# Mutating a minibinder against a bacterial periplasmic binding protein

The target is a bacterial periplasmic binding protein domain-containing protein, and the sequence used here may represent just one domain of it.

Target sequence: MSYINTLTQQGSDVIVISANDPNAICGAIGQARQGGAKVVTFDSDTNKDCRDLFVNQVTAQGIAENQVKLISDQIGGAGKIAILSATANATNQNAWIDLMKTELKKPEYSKIELVTVAYGNDDDQKSFQETQGLLASYPDLKGIISPTTVGVAAAARYLSGSQYKGKVALTGLGTPNQMREFVKDGTVKNFALWNPADLGYLAAYAGAALASGMITGKEGEKFTAGKLGEYTIGADSVVVLGPPTVFDSANIDQFNF

Starting minibinder, 88 residues: MKVYPLKNVPDDVKKAYYFETENGKEVLAMRFDDDIPMYVIMYLGSQILLFFLFKTEEEKKRIREEVKKQLEELGVEDVEKIFEILES

The two are predicted to dock like this:
Amino acid sequence: MSYINTLTQQGSDVIVISANDPNAICGAIGQARQGGAKVVTFDSDTNKDCRDLFVNQVTAQGIAENQVKLISDQIGGAGKIAILSATANATNQNAWIDLMKTELKKPEYSKIELVTVAYGNDDDQKSFQETQGLLASYPDLKGIISPTTVGVAAAARYLSGSQYKGKVALTGLGTPNQMREFVKDGTVKNFALWNPADLGYLAAYAGAALASGMITGKEGEKFTAGKLGEYTIGADSVVVLGPPTVFDSANIDQFNF
Amino acid sequence: MKVYPLKNVPDDVKKAYYFETENGKEVLAMRFDDDIPMYVIMYLGSQILLFFLFKTEEEKKRIREEVKKQLEELGVEDVEKIFEILES
Repeated sequence: MSYINTLTQQGSDVIVISANDPNAICGAIGQARQGGAKVVTFDSDTNKDCRDLFVNQVTAQGIAENQVKLISDQIGGAGKIAILSATANATNQNAWIDLMKTELKKPEYSKIELVTVAYGNDDDQKSFQETQGLLASYPDLKGIISPTTVGVAAAARYLSGSQYKGKVALTGLGTPNQMREFVKDGTVKNFALWNPADLGYLAAYAGAALASGMITGKEGEKFTAGKLGEYTIGADSVVVLGPPTVFDSANIDQFNF
Repeated sequence: MKVYPLKNVPDDVKKAYYFETENGKEVLAMRFDDDIPMYVIMYLGSQILLFFLFKTEEEKKRIREEVKKQLEELGVEDVEKIFEILES
């Protein structure tokens, strides 16, 4: 029977989960941890006190830095941009937009103006219509950031069939599968997300490191996640996979998700 | 069922696949090298499941059945075939 020597040497059991409802599972997690299990969350977190480690795909700051840089590069560092968001009350989206506004205050982005934020309500047809409305209201618009998979795909579909194809830049957070046609037809030069295989791989190595006793989950500890290299545990026992993965015409066919 | 080998996976991952079932459910699965008794099984819809295996073949079978049940409750069809391909 083959084992990872570090995983099979008298280590505690490890539970690795994505938490849809952080309040509902903390009781069960607490009982498992009192029984000696280590608990890693990934993707969606519990309250930090319920688990030993959280493996997060990206930070909100990382999203903001990435998305502003991608749109800036596409429009040549100057011009008017808009954001196409989900709902006006979407807490995560609003946090990302606020960080994008802060990012846009940096000197390298001084020639870029965010003129409005539009809301597609995570609805394909509404997001399509809002994209159309943005260009009617701002005919000199140079770019759109849509940090939602529904919004960016709908915006790409509108632009691809319009007079603005290749003239108005579009980026956002989308999957390679939904965006591939628009990268190949020239509507979208690049966009970003994280790689779910890399997220699962990192979470697995983090779990192995906890199970072996190599780490305890405390801030400042380090472990090696195979091919991804060394990771350092941050505040609140969080490990971040890294900056978003950028997809473009050169690499998009390497992914199938 | 459509089965696509993942590209650009690390060398310590022995098998890695993207599965699309006839009813459109999507699963990403990885089996590590033989010395790493660990699987990663992810439902790519609105939820992600992770499968971990540490100790014995009996424990592996028990965890495998629990992951199969969870995937079936999410509507994933032919889960046994997914494991057969991953374990081949």

The site centers on a target helix carrying Pro196, Ala197, Gly200, Tyr201, Ala204 and Tyr205, together with strand residues Val14 and Val16, loop residue Lys227, and the C-terminal stretch from Asp253 to Phe257. The starting binder meets this surface with its strands and loops.

All structures here are computed rather than measured, and every statement about binding rests on a prediction of the interface. Each candidate is made from, and compared with, the best design so far, called the reference.

## Alanine in place of Met30, methionine in place of Ile36 and Leu44

This candidate is a poorer predicted binder than the starting design. The new loop methionines rest against target Tyr205 and Pro196, but strand residue 30 gives up target Ala197 and Tyr201. The binder shifts, and its Leu28 also leaves target Ala197. Alanine may leave a gap over the helix, although the three mutations are not separated.

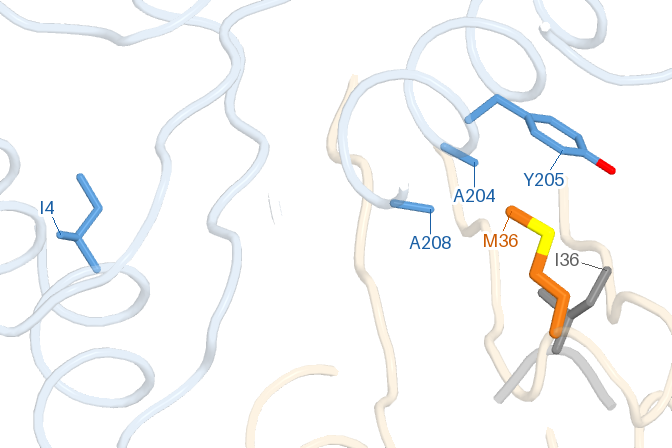
Methionine in place of binder Ile36 near target Tyr205 and Ala208, with the old side chain gray, the new one orange and target residues blue. Dashes in these pictures mark polar contacts in a single prediction; the text counts only contacts that most of the models share.

## Valine in place of Asp34, serine in place of Thr56

The pair is predicted to be strongly deleterious, and the binder can no longer be placed reliably on the target. Neither original loop residue holds a steady target contact, so the contacts do not explain the loss.

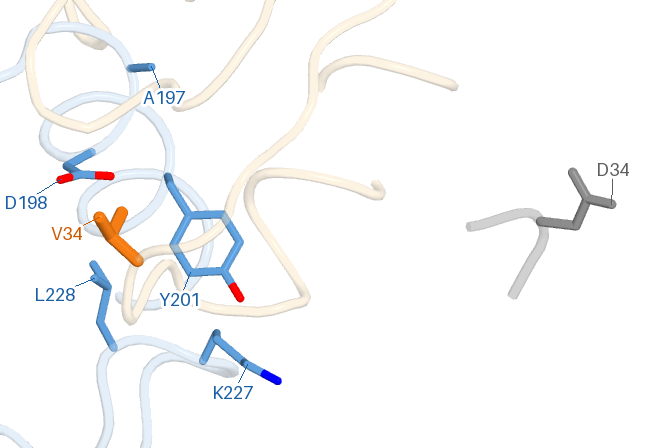
Valine in place of binder Asp34, overlaid on the reference pose near target Asp198, Tyr201 and Lys227.

## Methionine in place of Leu6, tyrosine in place of Asp12

Predicted affinity is far lower, with no dependable bound arrangement. In the reference, binder Leu6 only grazes target Ala197, whereas binder Asp12 hydrogen-bonds from its loop to target Tyr201 and Tyr205. A bulky ring probably cannot reproduce the way a compact carboxylate meets those hydroxyls, though Met6 may share the blame.

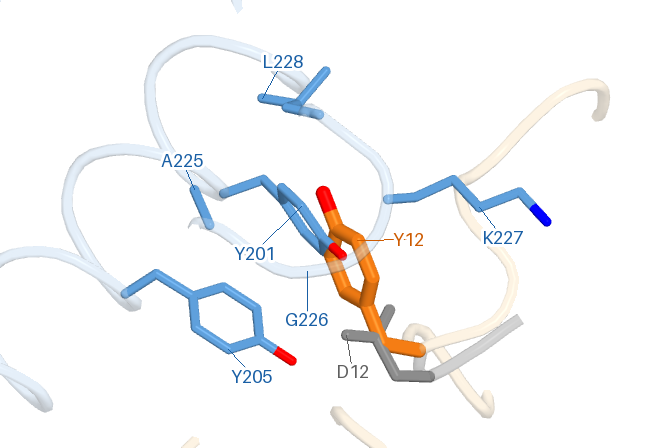
Tyrosine in place of binder Asp12, overlaid on the reference pose beside target Tyr201, Tyr205 and Lys227.

## Leucine in place of Phe54

This mutation is predicted to be neutral and is not kept. The loop phenylalanine has no steady target contact, and leucine only brushes target Asp13 and Val14. Binder Met30 adds a contact with target Gly200, apparently too small a change to matter.

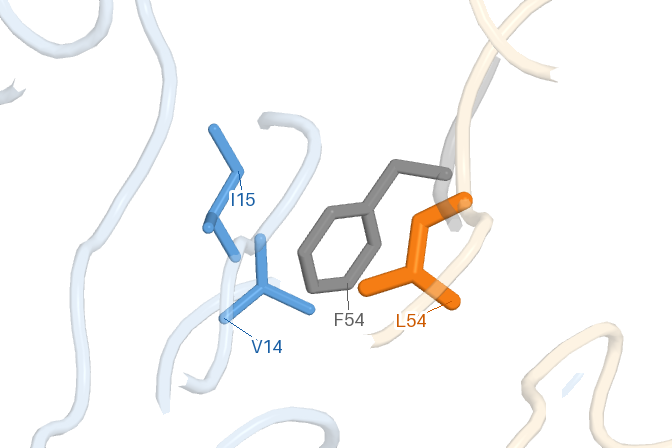
Leucine in place of binder Phe54 near target Val14 and Ile15, with the old binder overlaid on the new pose.

## Leucine in place of Asn8, glutamine in place of Val40

The candidate comes out far behind in the prediction, and its placement is uncertain. Binder loop residue Asn8 originally skims target Gln254, while strand residue Val40 sits against target Gly200. Glycine lets a small hydrophobic side chain approach the helix closely, so a longer, polar glutamine plausibly fits badly. Leu8 could also contribute.

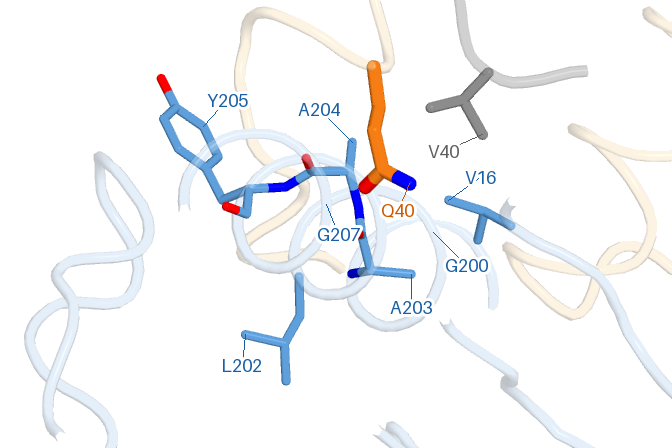
Glutamine in place of binder Val40, overlaid on the reference pose near target Val16, Gly200 and Ala204.

## Glycine in place of Asp12, phenylalanine in place of Ile36, proline in place of Phe54

The modelled interaction gets much weaker with these loop mutations. Binder Phe36 reaches target Tyr205 and Ala208, and Pro54 stays out of contact, but Gly12 loses the hydrogen bonds and packing with target Tyr201 and Tyr205. Binder Asp11 gains a backbone hydrogen bond to target Tyr201 without rescuing the candidate. Suspicion again falls on removing Asp12, though not in isolation.

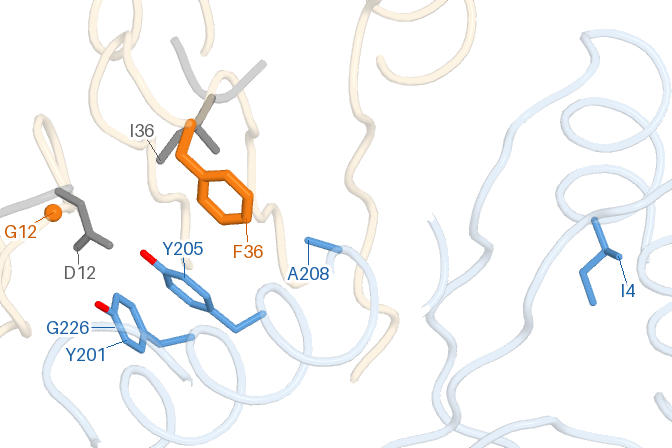
Glycine in place of binder Asp12 and phenylalanine in place of Ile36, with target Tyr201, Tyr205 and Ala208.

## Leucine in place of Tyr18 and Phe51, tryptophan in place of Met38

Together these strand mutations are predicted to be beneficial, and the candidate becomes the reference. Binder Trp38 covers target Ala204 and Ala208, where methionine reaches only the former. Unlike the phenylalanine it replaces, binder Leu51 contacts target Val16 and Ala204 and makes a backbone hydrogen bond to target Tyr3. Binder Leu18 has less contact with target Asn256, which gains a backbone hydrogen bond with binder Lys7. Fuller burial of the small hydrophobic target residues is a reasonable explanation, but no single mutation can take the credit.

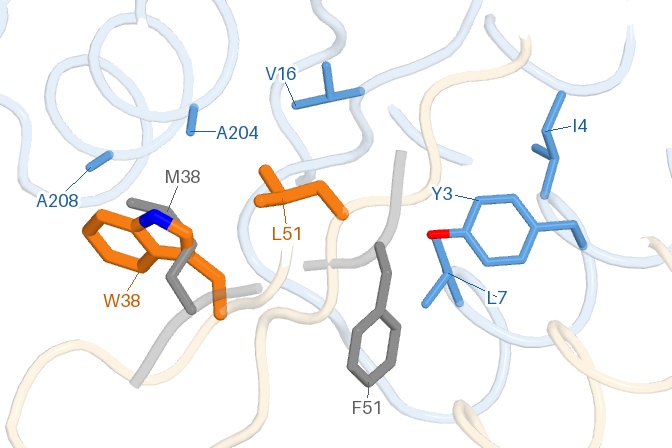
Leucine in place of binder Phe51 and tryptophan in place of Met38, with target Tyr3, Val16, Ala204 and Ala208.

## Aspartate in place of Lys7

This single mutation makes a far poorer predicted binder. Loop residue Lys7 hydrogen-bonds to the backbone of target Asp253, lies against target Gln254 and Asn256, and makes a backbone hydrogen bond to the latter. Aspartate keeps none of these. It is probably too short, and its negative charge is ill suited to a backbone carbonyl or to the acidic Asp253 side chain.

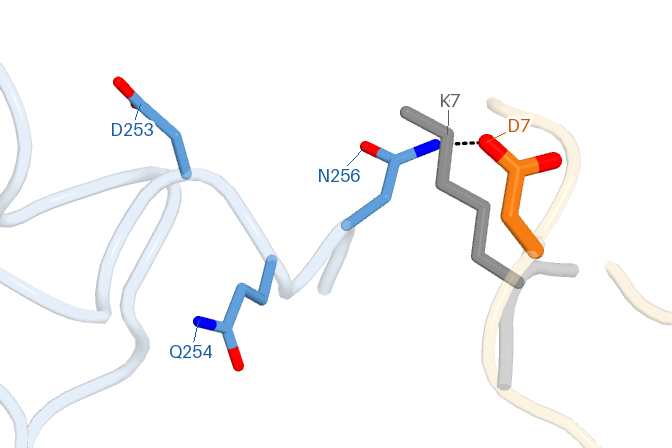
Aspartate in place of binder Lys7, with target Asp253, Gln254 and Asn256.

## Serine in place of Ile36

Predicted affinity is higher, and Ser36 is carried forward. Isoleucine in this loop only grazes target Tyr205, whereas serine hydrogen-bonds to target Asn5. The binder shifts: its Asn8 gains a backbone hydrogen bond to target Asn195, its Lys7 reaches target Phe255, and its Asp12 meets target Lys227 while losing the bond to target Tyr205. The gain may reflect this reseating as well as the new hydroxyl.

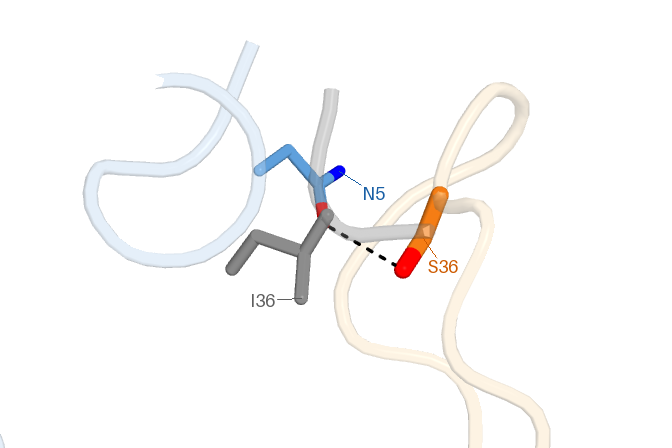
Serine in place of binder Ile36 beside target Asn5, with the old binder overlaid on the new pose.

## Proline in place of Lys7, isoleucine in place of Ser36

In the prediction, this candidate falls far behind. Proline has neither an amine side chain nor a backbone NH, and binder Pro7 retains only the contact with target Gln254. Restoring Ile36 removes the bond to target Asn5, and in the shifted pose binder Asn8 loses target Asn195 and Phe255. The earlier single mutations suggest that both changes cost something.

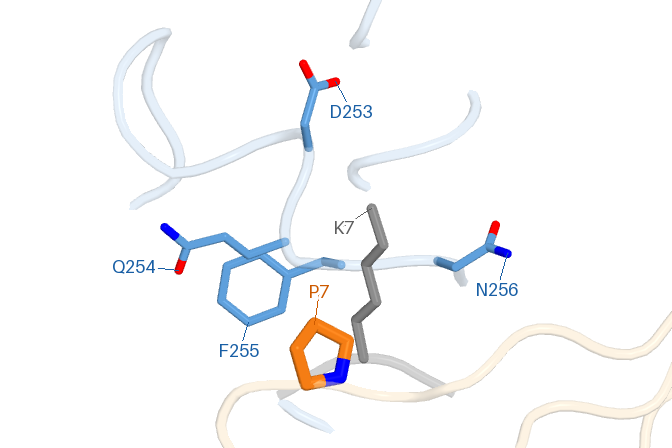
Proline in place of binder Lys7, with target Asp253 through Asn256.

## Glutamine in place of Glu26

Predicted affinity is essentially unchanged, so the reference stands. Binder strand residue 26 trades a hydrogen bond to target Asn177 for glancing contacts with target Asn177, Asn256 and Phe257. Binder Asp33 and Ser36 also lose their bonds to target Asn5, a sign that individual modelled hydrogen bonds can be dispensable.

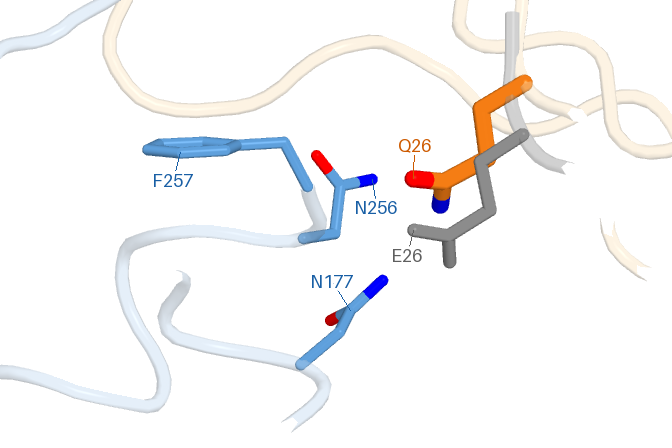
Glutamine in place of binder Glu26, with target Asn177, Asn256 and Phe257.

## Phenylalanine in place of Asn8 and Ser36

With these two loop mutations, the modelled interaction gets far weaker. Binder Phe8 contacts target Gln254 but gives up target Phe255 and the backbone bond to target Asn195. Binder Phe36 exchanges the bond to target Asn5 for packing against target Ala204, Tyr205 and Ala208. The pose moves, breaking the salt bridge from binder Asp11 to target Lys227. The rings seem to win local contact at the expense of the wider polar network.

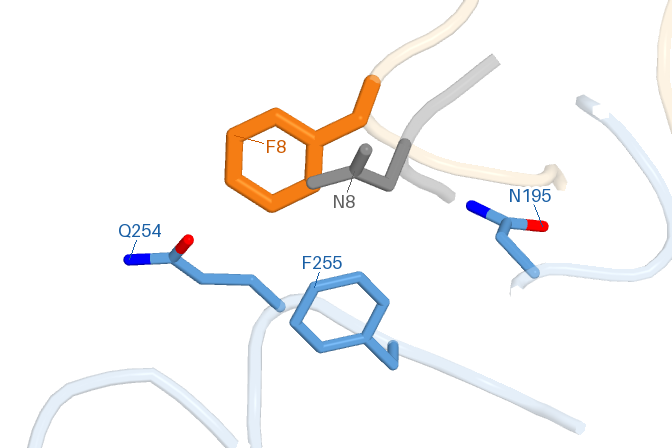
Phenylalanine in place of binder Asn8, with target Asn195, Gln254 and Phe255.

## Phenylalanine in place of Leu49

The candidate comes out level in the prediction and is not carried forward. Either side chain at this strand position only skims target Phe42, so the ring probably has little to add. Binder Lys55 loses its contacts with target Thr8 at no evident cost.

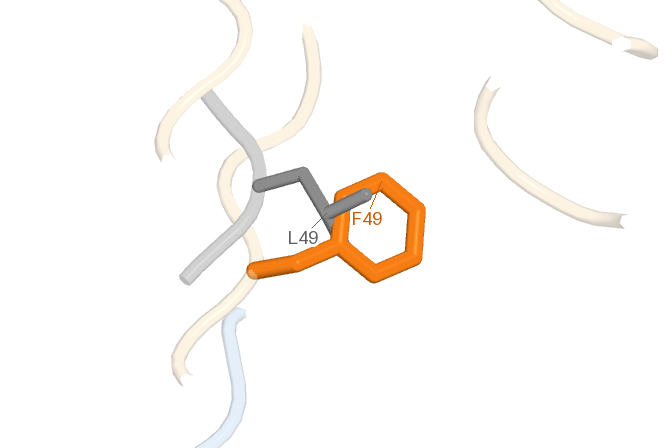
Phenylalanine in place of binder Leu49, with no target residue close enough to be drawn.

## Glutamine in place of Glu26, valine in place of Leu53

This candidate is a better predicted binder, and both mutations enter the reference. Binder Gln26 again gives up the hydrogen bond to target Asn177, and loop position 53 has no steady target contact before or after. Elsewhere, binder Trp38 gains target Val16. Since Gln26 alone is predicted to be neutral, the benefit appears to come from Val53 or from the pairing, perhaps through an indirect adjustment of the sheet.

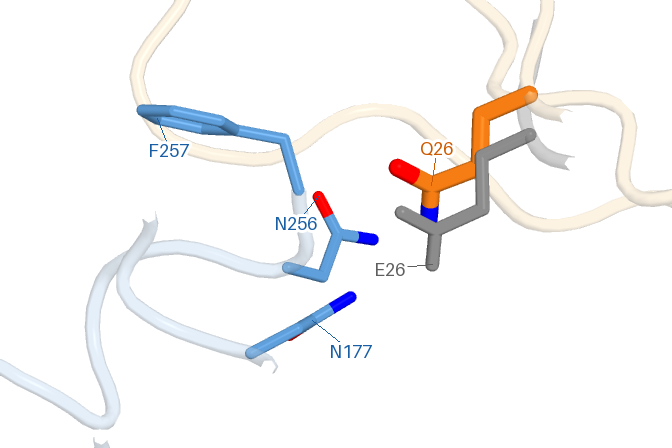
Glutamine in place of binder Glu26, shown near target Asn177, Asn256 and Phe257.

## Aspartate in place of Pro5, phenylalanine in place of Met30, arginine in place of Leu44

The combination is predicted to be severely deleterious. Binder strand position 5 loses its backbone bond to target Asn256, and loop residue Arg44 abandons leucine's nonpolar contact with target Pro196. Binder Phe30 meets target Ala204 instead of Ala197, Gly200 and Tyr201. As the pose shifts, binder Lys7 loses target Asp253, Gln254 and Phe255. Any of the three mutations could drive the displacement.

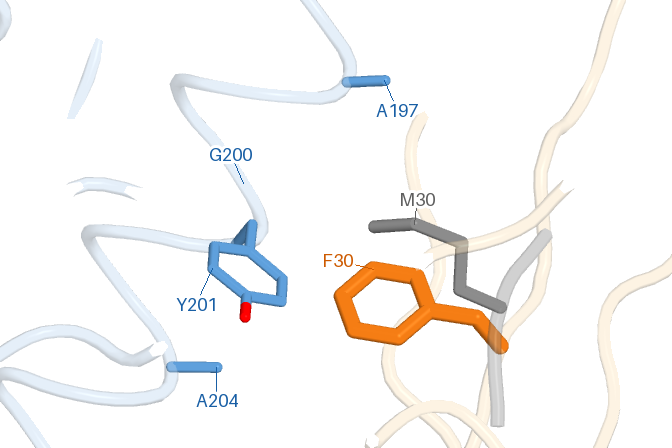
Phenylalanine in place of binder Met30, with target Ala197, Gly200, Tyr201 and Ala204.

## Tyrosine in place of Leu18, methionine in place of Trp38, glutamate in place of Lys81

Predicted affinity is much lower. In the reference, binder Trp38 contacts target Ile4, Val14, Val16, Ala204, Gly207 and Ala208 and hydrogen-bonds to target Thr8. Methionine retains only Ile4 and Ala204 of that pocket. Binder Tyr18 meets target Phe257 rather than Asn256, while binder helix position 81 stays out of contact. Losing the indole is the likeliest cause, though it is not tested alone.

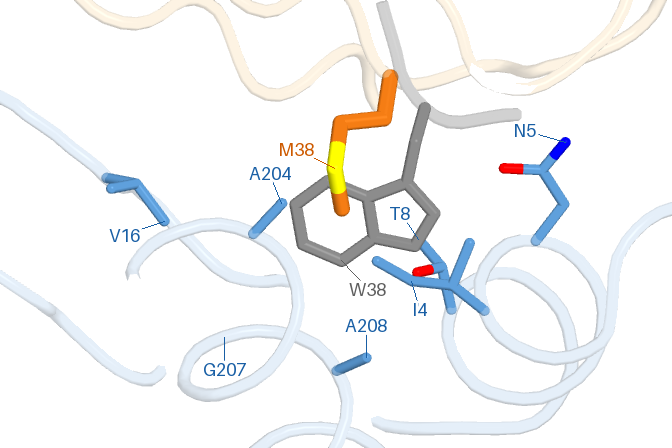
Methionine in place of binder Trp38, with target Ile4, Thr8, Val16, Ala204 and Ala208.

## Valine in place of Asp12

The result is a far poorer predicted binder with no reliable placement on the target. In the reference, loop residue Asp12 hydrogen-bonds to target Tyr201 and lies against target Lys227. Valine offers neither a side-chain acceptor nor a complementary charge. This mutation isolates the position and, with the tyrosine and glycine candidates, suggests that the short carboxylate matters.

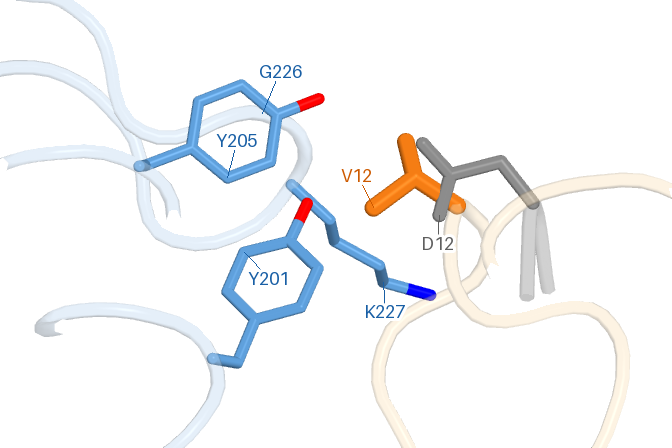
Valine in place of binder Asp12, overlaid on the reference pose near target Tyr201, Tyr205 and Lys227.

## The final design and what the target favors

The best design is the reference established with Gln26 and Val53. It also carries Leu18, Ser36, Trp38 and Leu51, and it comes out far ahead of the start in the prediction, with a confidently modelled interface.

Final sequence: MKVYPLKNVPDDVKKAYLFETENGKQVLAMRFDDDSPWYVIMYLGSQILLLFVFKTEEEKKRIREEVKKQLEELGVEDVEKIFEILES

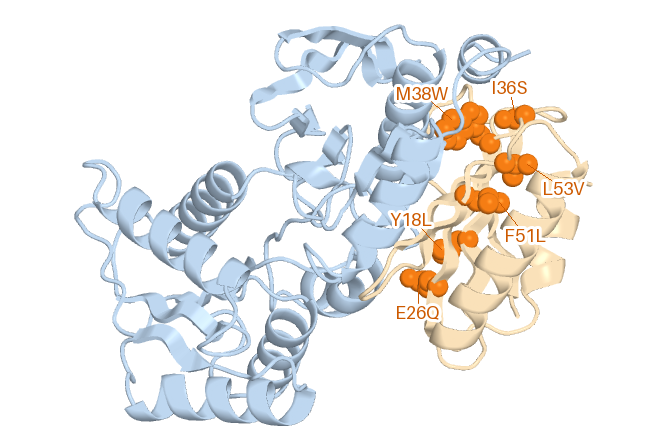
The whole final complex, with the target pale blue, the binder pale orange and side chains that differ from the start as orange spheres.

The predictions favor a hydrophobic binder face fitted to the target helix. Binder Leu28, Met30, Phe32, Val40, Met42 and Leu44 cover the stretch from target Pro196 to Tyr205, while a large aromatic residue, binder Trp38, fills the pocket between that helix and target Ile4, Val14 and Val16. Candidates that shrink or enlarge Met30, put polar residues at binder positions 40 or 44, or give up Trp38 all fall behind, although each carries other mutations too.

Around this face, the predictions favor specific polar side chains, and single mutations give the clearest evidence. These are a long, positive lysine at binder position 7 for the target's C-terminal stretch, a short, acidic aspartate at 12 for target Tyr201 and Lys227, and a small serine at 36 near target Asn5. The predictions argue against reversing the charge at position 7, removing the carboxylate at 12, or placing bulky hydrophobic residues at 8 and 36, even where these add local contact.